# Mutations in a minibinder against a hemerythrin domain protein

The binder covers a patch formed by two helices of the target and the short loop leading into the second. Nonpolar side chains lie in the middle of this patch, with charged and polar ones around them. The target is a hemerythrin HHE cation binding domain-containing protein from Burkholderiaceae, and the binder is a helical protein of 73 residues. All structures and effects described here come from computation, not experiment.

Target sequence: MSLTTILKGEHQEIFRLLEACRDLGLTDAGRAKLKEAKALVMAHLAREDRSLYPQMQQHAVTKDLATSYASEMKGISQEVLTFFDSLERGKTGMDFARQMGAAIVHLRQRMTREEIRLYPAFDQHCA

Starting binder sequence: MFSRRAERYIRFLRRLLGKNEKVFEEVKKLLEEIEEIDDADAQEYALFGVIAYLNEYGYGKEFLKFVKEEEKR

Modelled complex:
């Protein structure tokens, strides 16, 4: 199984867990799904840092793309992890609702760009 | 397509929340912000925030049920 197939599978599983939380609500069961999603996001980001970006940064053709995507991901990653931290601390209210929506939206949009641009470039030049 | 669904969500929530004007106006504003997102798939995920907020007032499950029914249209 290729690296990018694994990474896309992690995207699918992350969002399956988030949708399960939506369906369960922020009950104990739903919060357990969010905890699983957080762990998978962290493992996914670590896999990209260990296995994706270093290989792309060794190729002139993909180096600038990978550097740009890795830089942007730091901001998105911090936003997403801050959201999970707020959830674990029991944050509520409209400000939290906006934080939650924004984090999930930005994560989804980023993962779509990875699937459309970043991962195909890896497959073409680094695989 | 989300704009038409958002109008139906707002009408449903007006009935569901009754005279709780504060919660209704806050949720309506959040739905209007979601309409501005230029990505249809992202809009669907932004509804997590709406559901989370409604859960605080005991309306989250009823709203989610309505959302799932509207997704079938």
């Amino acid at each position: 199984m290729s690296l990018t197939t694994i990474l896309k599978g992690e995207h699918q599983e992350i969002f399956r867990l988030l949708e399960a939380c939506r369906d369960l609500g922020l009950t104990d069961a739903g919060r357990a799904k969010l905890k699983e999603a957080k762990a998978l996001v962290m493992a996914h980001l670590a896999r990209e840092d260990r296995s994706l970006y270093p290989q792309m940064q060794q190729h002139a053709v993909t180096k600038d793309l990978a550097t740009s995507y890795a830089s942007e991901m730091k901001g998105i990653s911090q936003e997403v992890l801050t959201f999970f931290d707020s959830l674990e601390r029991g944050k509520t209210g409209m400000d939290f609702a906006r934080q939650m929506g924004a984090a999930i939206v930005h994560l989804r949009q980023r993962m779509t760009r990875e699937e459309i641009r970043l991962y195909p470039a890896f497959d073409q030049h680094c695989a | 397509m989300f704009s038409r669904r958002a109008e139906r969500y707002i009408r449903f929530l007006r009935r569901l929340l009754g005279k709780n004007e504060k919660v209704f106006e806050e949720v309506k504003k959040l739905l209007e912000e979601i309409e501005e997102i230029d990505d249809a798939d992202a809009q669907e995920y932004a509804l997590f925030g709406v559901i989370a907020y409604l859960n605080e007032y005991g309306y989250g499950k009823e709203f989610l049920k309505f959302v799932k029914e509207e997704e079938k249209r």

In the starting model, binder helix 3 lays Y45 and F48 against the target around I104, and Y53 and E56 near the target loop at T92 and G93. Binder helix 2 faces target M94 and R98, while binder helix 4 faces target R22 and D23. Every mutation is in the binder. Each variant is built on and compared with the baseline, the best design up to that point.

1. With D39G/E44K, predicted affinity for the target increases greatly over the starting design. Binder loop residue D39 only grazes target Q109, and glycine gives up that contact. In helix 3, E44 has no lasting partner, whereas K44 just reaches target E19. Opposite charges may attract here, and glycine may let the loop settle differently, but the effects cannot be separated. Binder helix 2 also gains contacts with target M94 and R98, while binder A42 leaves target V105. Both mutations enter the baseline.

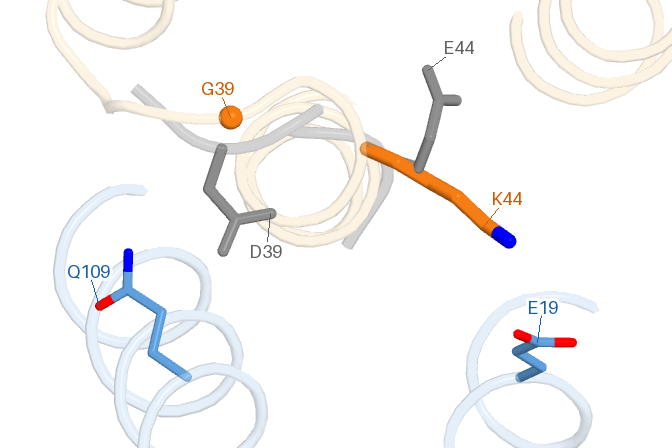
D39G/E44K near target E19 and Q109, with old side chains in gray, new ones in orange and target residues in blue. The close-ups each come from a single predicted structure, whose polar contacts are dashed; some don't hold up in repeat predictions, and the text doesn't count them.

2. A46G/E56V leaves the modelled hold on the target much looser than that of the baseline. Both in helix 3, the two positions change differently. Residue 46 skims target G101 and V105 as either alanine or glycine. Binder E56 rests against target T92 and hydrogen-bonds to the backbone of target G93, and valine keeps only the T92 contact. The missing bond is a plausible cause, although glycine can also destabilize a helix. New hydrogen bonds to target Q109 and E19 do not compensate.

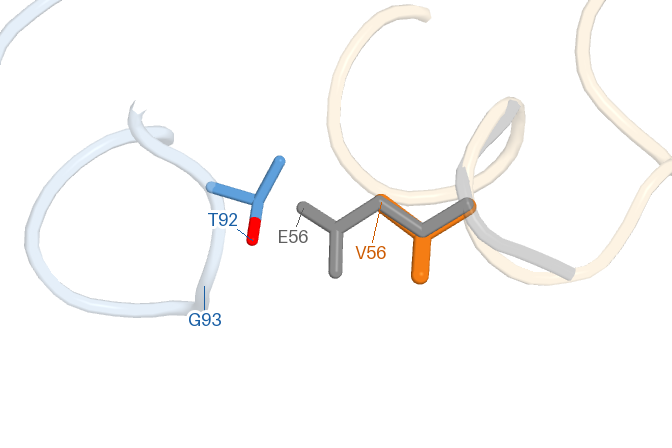
E56V beside target T92 and G93.

3. The I37M/F48M variant is predicted to bind much less tightly than the baseline. In the binder loop, M37 reaches target V105, where isoleucine has no consistent contact. Binder F48, in helix 3, sits among target L18, E19, R22, M100 and I104, and methionine retains all but E19. A flexible chain may fill this largely nonpolar site less well than a flat ring, though either mutation could be responsible.

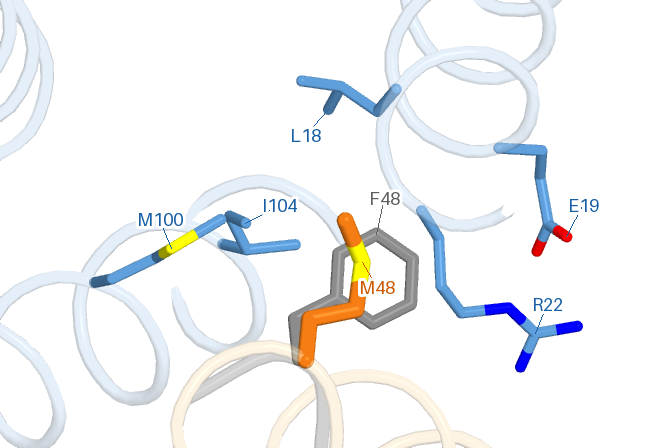
F48M among target L18, E19, R22, M100 and I104.

4. I34F sharply weakens predicted binding. Binder I34, in helix 2, makes no regular contact with the target, while phenylalanine reaches target G101. Glycine leaves the target backbone exposed, but the ring may be too bulky for the space between the helices or may disturb the binder's own core.

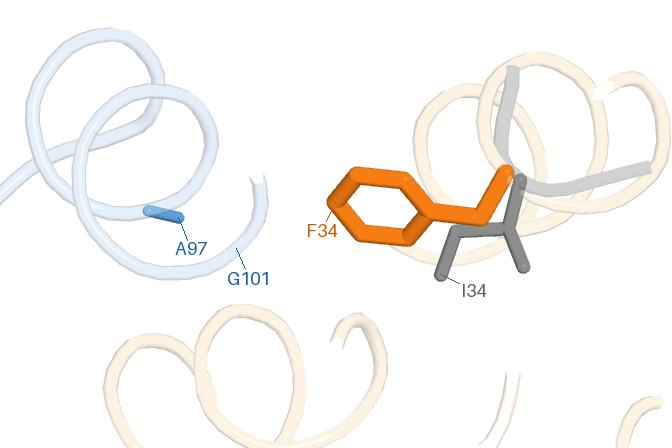
I34F near target A97 and G101.

5. Following Q43S, computed affinity falls far below the baseline. Neither glutamine nor serine at this helix 3 position engages the target, so the contacts do not explain the result. Serine favors helices less than glutamine does, which could matter indirectly.

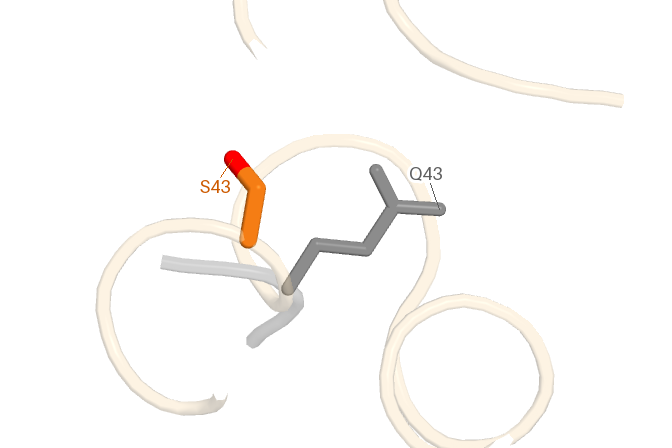
Q43S, with no target residue close enough to be drawn.

6. E26L/F48S leaves the predicted grip on the target much looser. In the baseline, binder E26 in helix 2 lies against target M94, and binder F48 occupies the site between target L18 and I104. The variant cannot be placed reliably on the target, so its contacts are unknown. Replacing a large ring with a small polar group is a likely cause, but E26L may contribute.

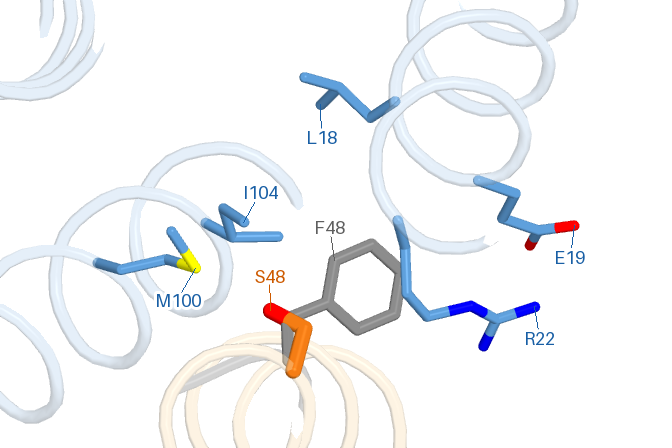
F48S, with the variant laid onto the baseline pose, near target L18, E19, R22, M100 and I104.

7. The E56L variant is expected to bind far less tightly than the baseline. Like valine in variant 2, leucine stays against target T92 but cannot hydrogen-bond to the backbone of target G93. Binder A52 also loses contact with target M100. This single mutation suggests that the target loop needs a polar partner at position 56, and that nonpolar bulk is no substitute.

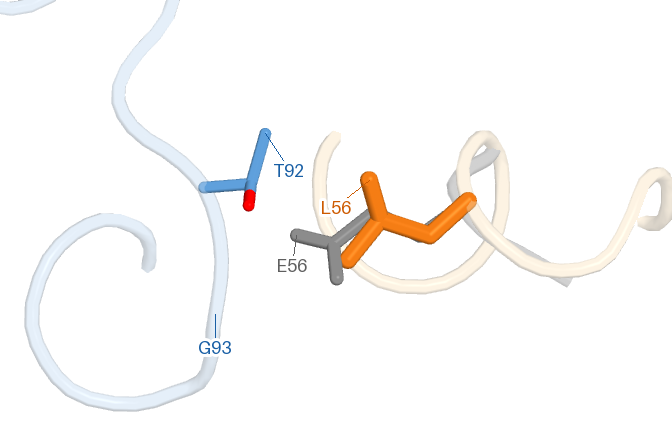
E56L beside target T92 and G93.

8. E26D strengthens predicted binding. Aspartate keeps the negative charge at this helix 2 position and, like glutamate, lies against target M94. The shorter, less flexible side chain may be easier to accommodate there, but the unchanged contacts offer no clear explanation. E26D joins D39G/E44K in the baseline.

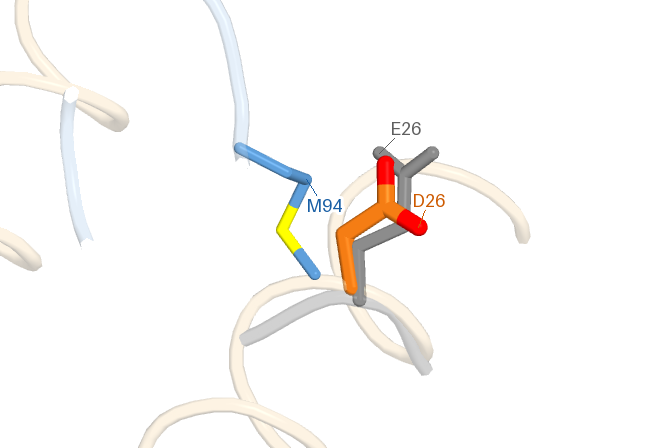
E26D beside target M94.

9. With E33K/L64A, modelled affinity decreases relative to the new baseline. Binder E33, in helix 2, lies along target R98 and forms a salt bridge with it. Lysine carries the same charge as arginine and loses the contact. In helix 4, L64 covers target R22 and D23, which alanine only brushes. Either loss could account for the result. Contacts with target M94 and M100 also thin out, while binder Y45 and E71 gain polar interactions with target E19 and R22, respectively.

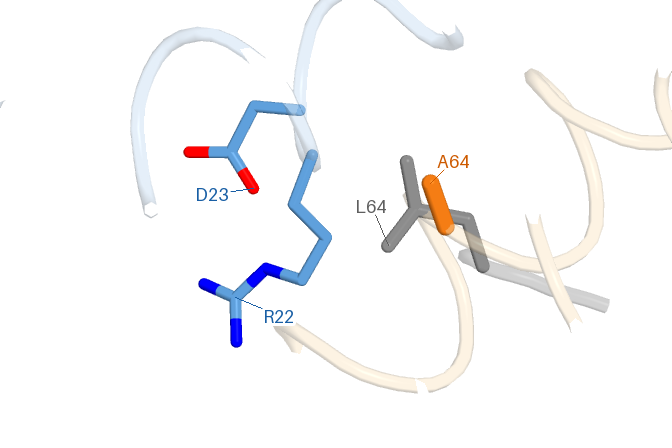
L64A near target R22 and D23.

10. K29Q/F48S leaves the computed hold on the target far looser. Binder K29, in helix 2, rests on target M94, whereas glutamine only skirts M94 and R98. Binder S48 keeps target R22 but loses L18, E19, M100 and I104. Vacating this nonpolar site appears the more serious change, although the pair alone cannot establish that.

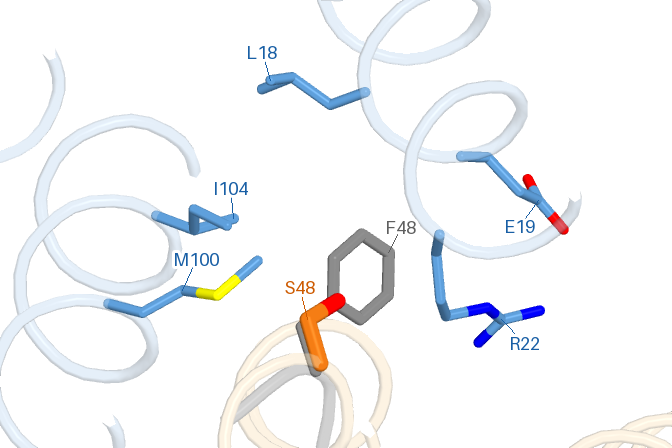
F48S near target L18, E19, R22, M100 and I104.

11. The I34F/F48S variant is modelled as binding much less tightly than the baseline. Binder F34 again reaches target G101, while S48 retains only target M100. As in variant 10, binder A52 leaves target M100, and binder E71 pairs with target R22 but approaches the like-charged E19. Since I34F is unfavorable alone in variant 4, the loss cannot be assigned wholly to serine.

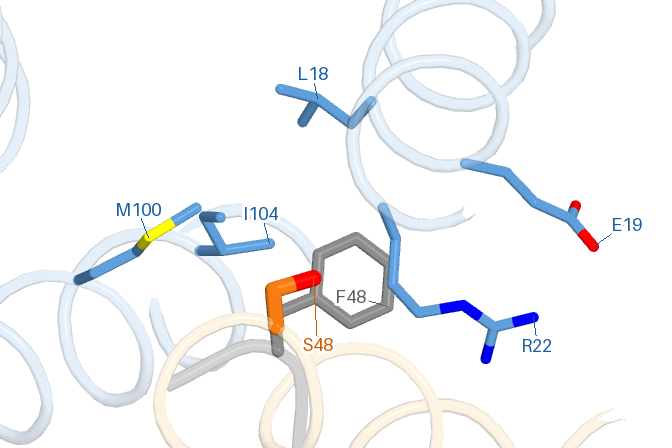
F48S, from the I34F/F48S variant, near target L18, E19, R22, M100 and I104.

12. K29F weakens predicted binding. Phenylalanine makes only glancing contact with target M94 and R98, in place of lysine's closer fit against M94. Binder E33 also no longer lies closely along target R98. The rigid ring may fit this edge of the interface less well than a slender, flexible chain.

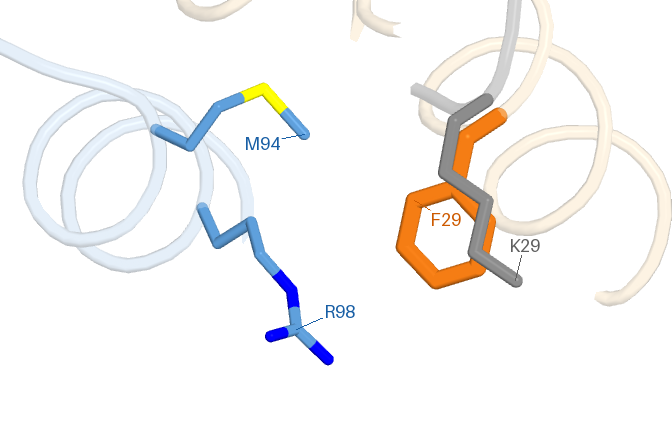
K29F near target M94 and R98.

13. When Q43S is made on the baseline that includes E26D, predicted affinity again decreases greatly. Position 43 still has no target partner. The binder loop at I37 and D38 gains contacts with target A102, V105 and Q109, while binder Y45 loses target I104. This shift suggests an indirect effect on how helix 3 is seated, although no such contact changes appear in variant 5.

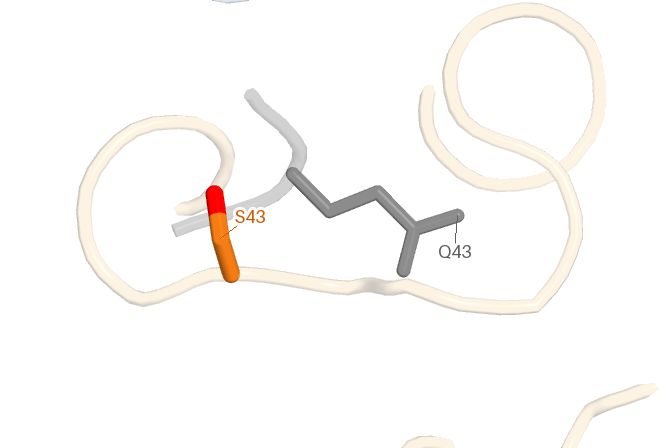
Q43S, with the baseline binder laid onto the new pose and no target residue close enough to be drawn.

14. K29Q leaves the predicted hold on the target about as it was. Glutamine lies against target M94 just as lysine does, so a flexible chain seems sufficient without the positive charge. This points to F48S as the main source of the loss in variant 10. The baseline keeps K29.

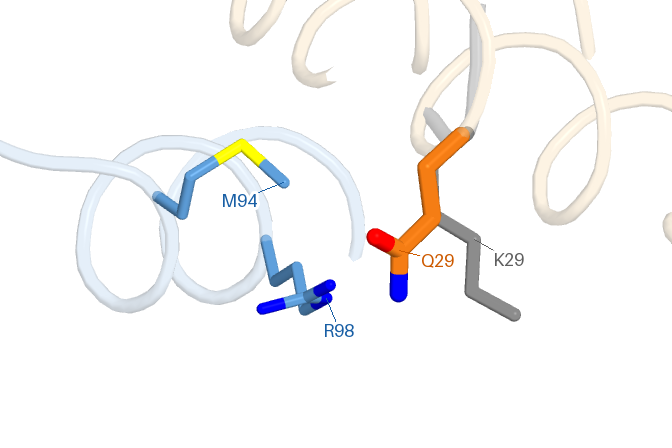
K29Q near target M94 and R98.

15. The Y45N variant is computed to bind far less tightly than the baseline. Binder Y45, in helix 3, spans target F15, I104 and R108. Asparagine keeps the latter two and adds target V105, but no longer reaches F15. A short amide probably cannot replace a ring that meets both an aromatic neighbor and the nonpolar surface beside it.

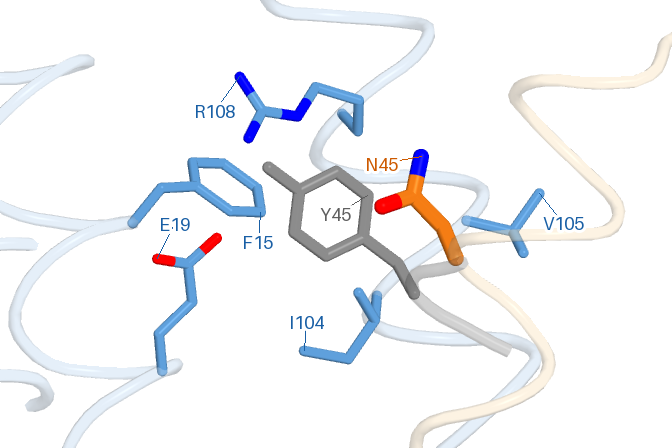
Y45N near target F15, E19, I104, V105 and R108.

16. I34F, now on the baseline that includes E26D, weakens predicted binding, though by less than in variant 4. The ring again meets target G101, and binder D38 gains a backbone hydrogen bond to target Q109. The added contacts bring no net benefit, which is consistent with crowding at position 34.

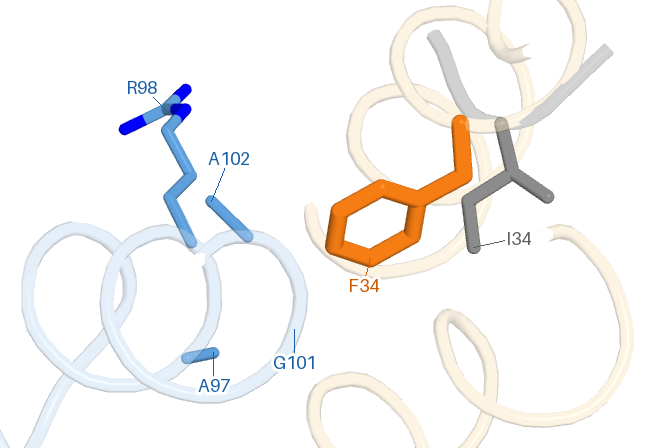
I34F near target A97, R98, G101 and A102.

17. Following I34F/A46G, expected affinity decreases relative to the baseline. Binder F34 meets target G101, and G46, like alanine, only grazes target G101 and V105. Binder Y45 and Y53 gain target V105 and A97, respectively, while binder A52 loses target M100. The outcome resembles that of I34F alone, so removing the nearby methyl group does not appear to make the ring acceptable.

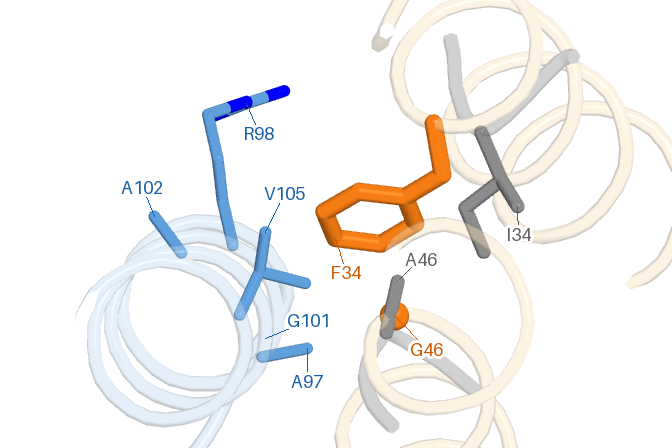
I34F/A46G near target A97, R98, G101, A102 and V105.

The best design is variant 8, which carries E26D/D39G/E44K and is predicted to bind far more tightly than the starting binder. Its interface is modelled with confidence and includes a salt bridge between binder K44 and target E19.

Final binder sequence: MFSRRAERYIRFLRRLLGKNEKVFEDVKKLLEEIEEIDGADAQKYALFGVIAYLNEYGYGKEFLKFVKEEEKR

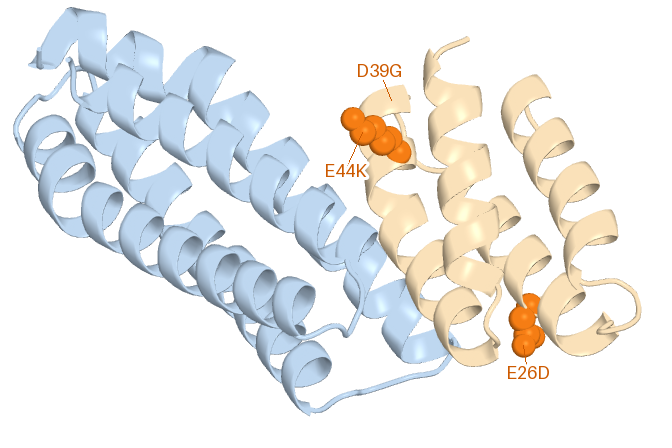
The final complex, with the target in pale blue, the binder in pale orange and the side chains that differ from the start as orange spheres.

For this target, the predictions favor aromatic side chains on binder helix 3: Y45 against target F15, I104 and R108, and F48 among target L18, R22, M100 and I104. They also favor E56, which can hydrogen-bond to the backbone of target G93. Around target M94, aspartate is preferred to glutamate at binder position 26, and lysine or glutamine suits position 29. The favored design pairs charges at the rim, with binder E33, K44 and K68 opposite target R98, E19 and D23, and keeps G39 and L64, although none of these is tested alone.

The predictions disfavor small polar residues at binder positions 45 and 48, nonpolar replacements at 56, and phenylalanine at 29 or 34. They also disfavor serine at 43, even though that position does not contact the target.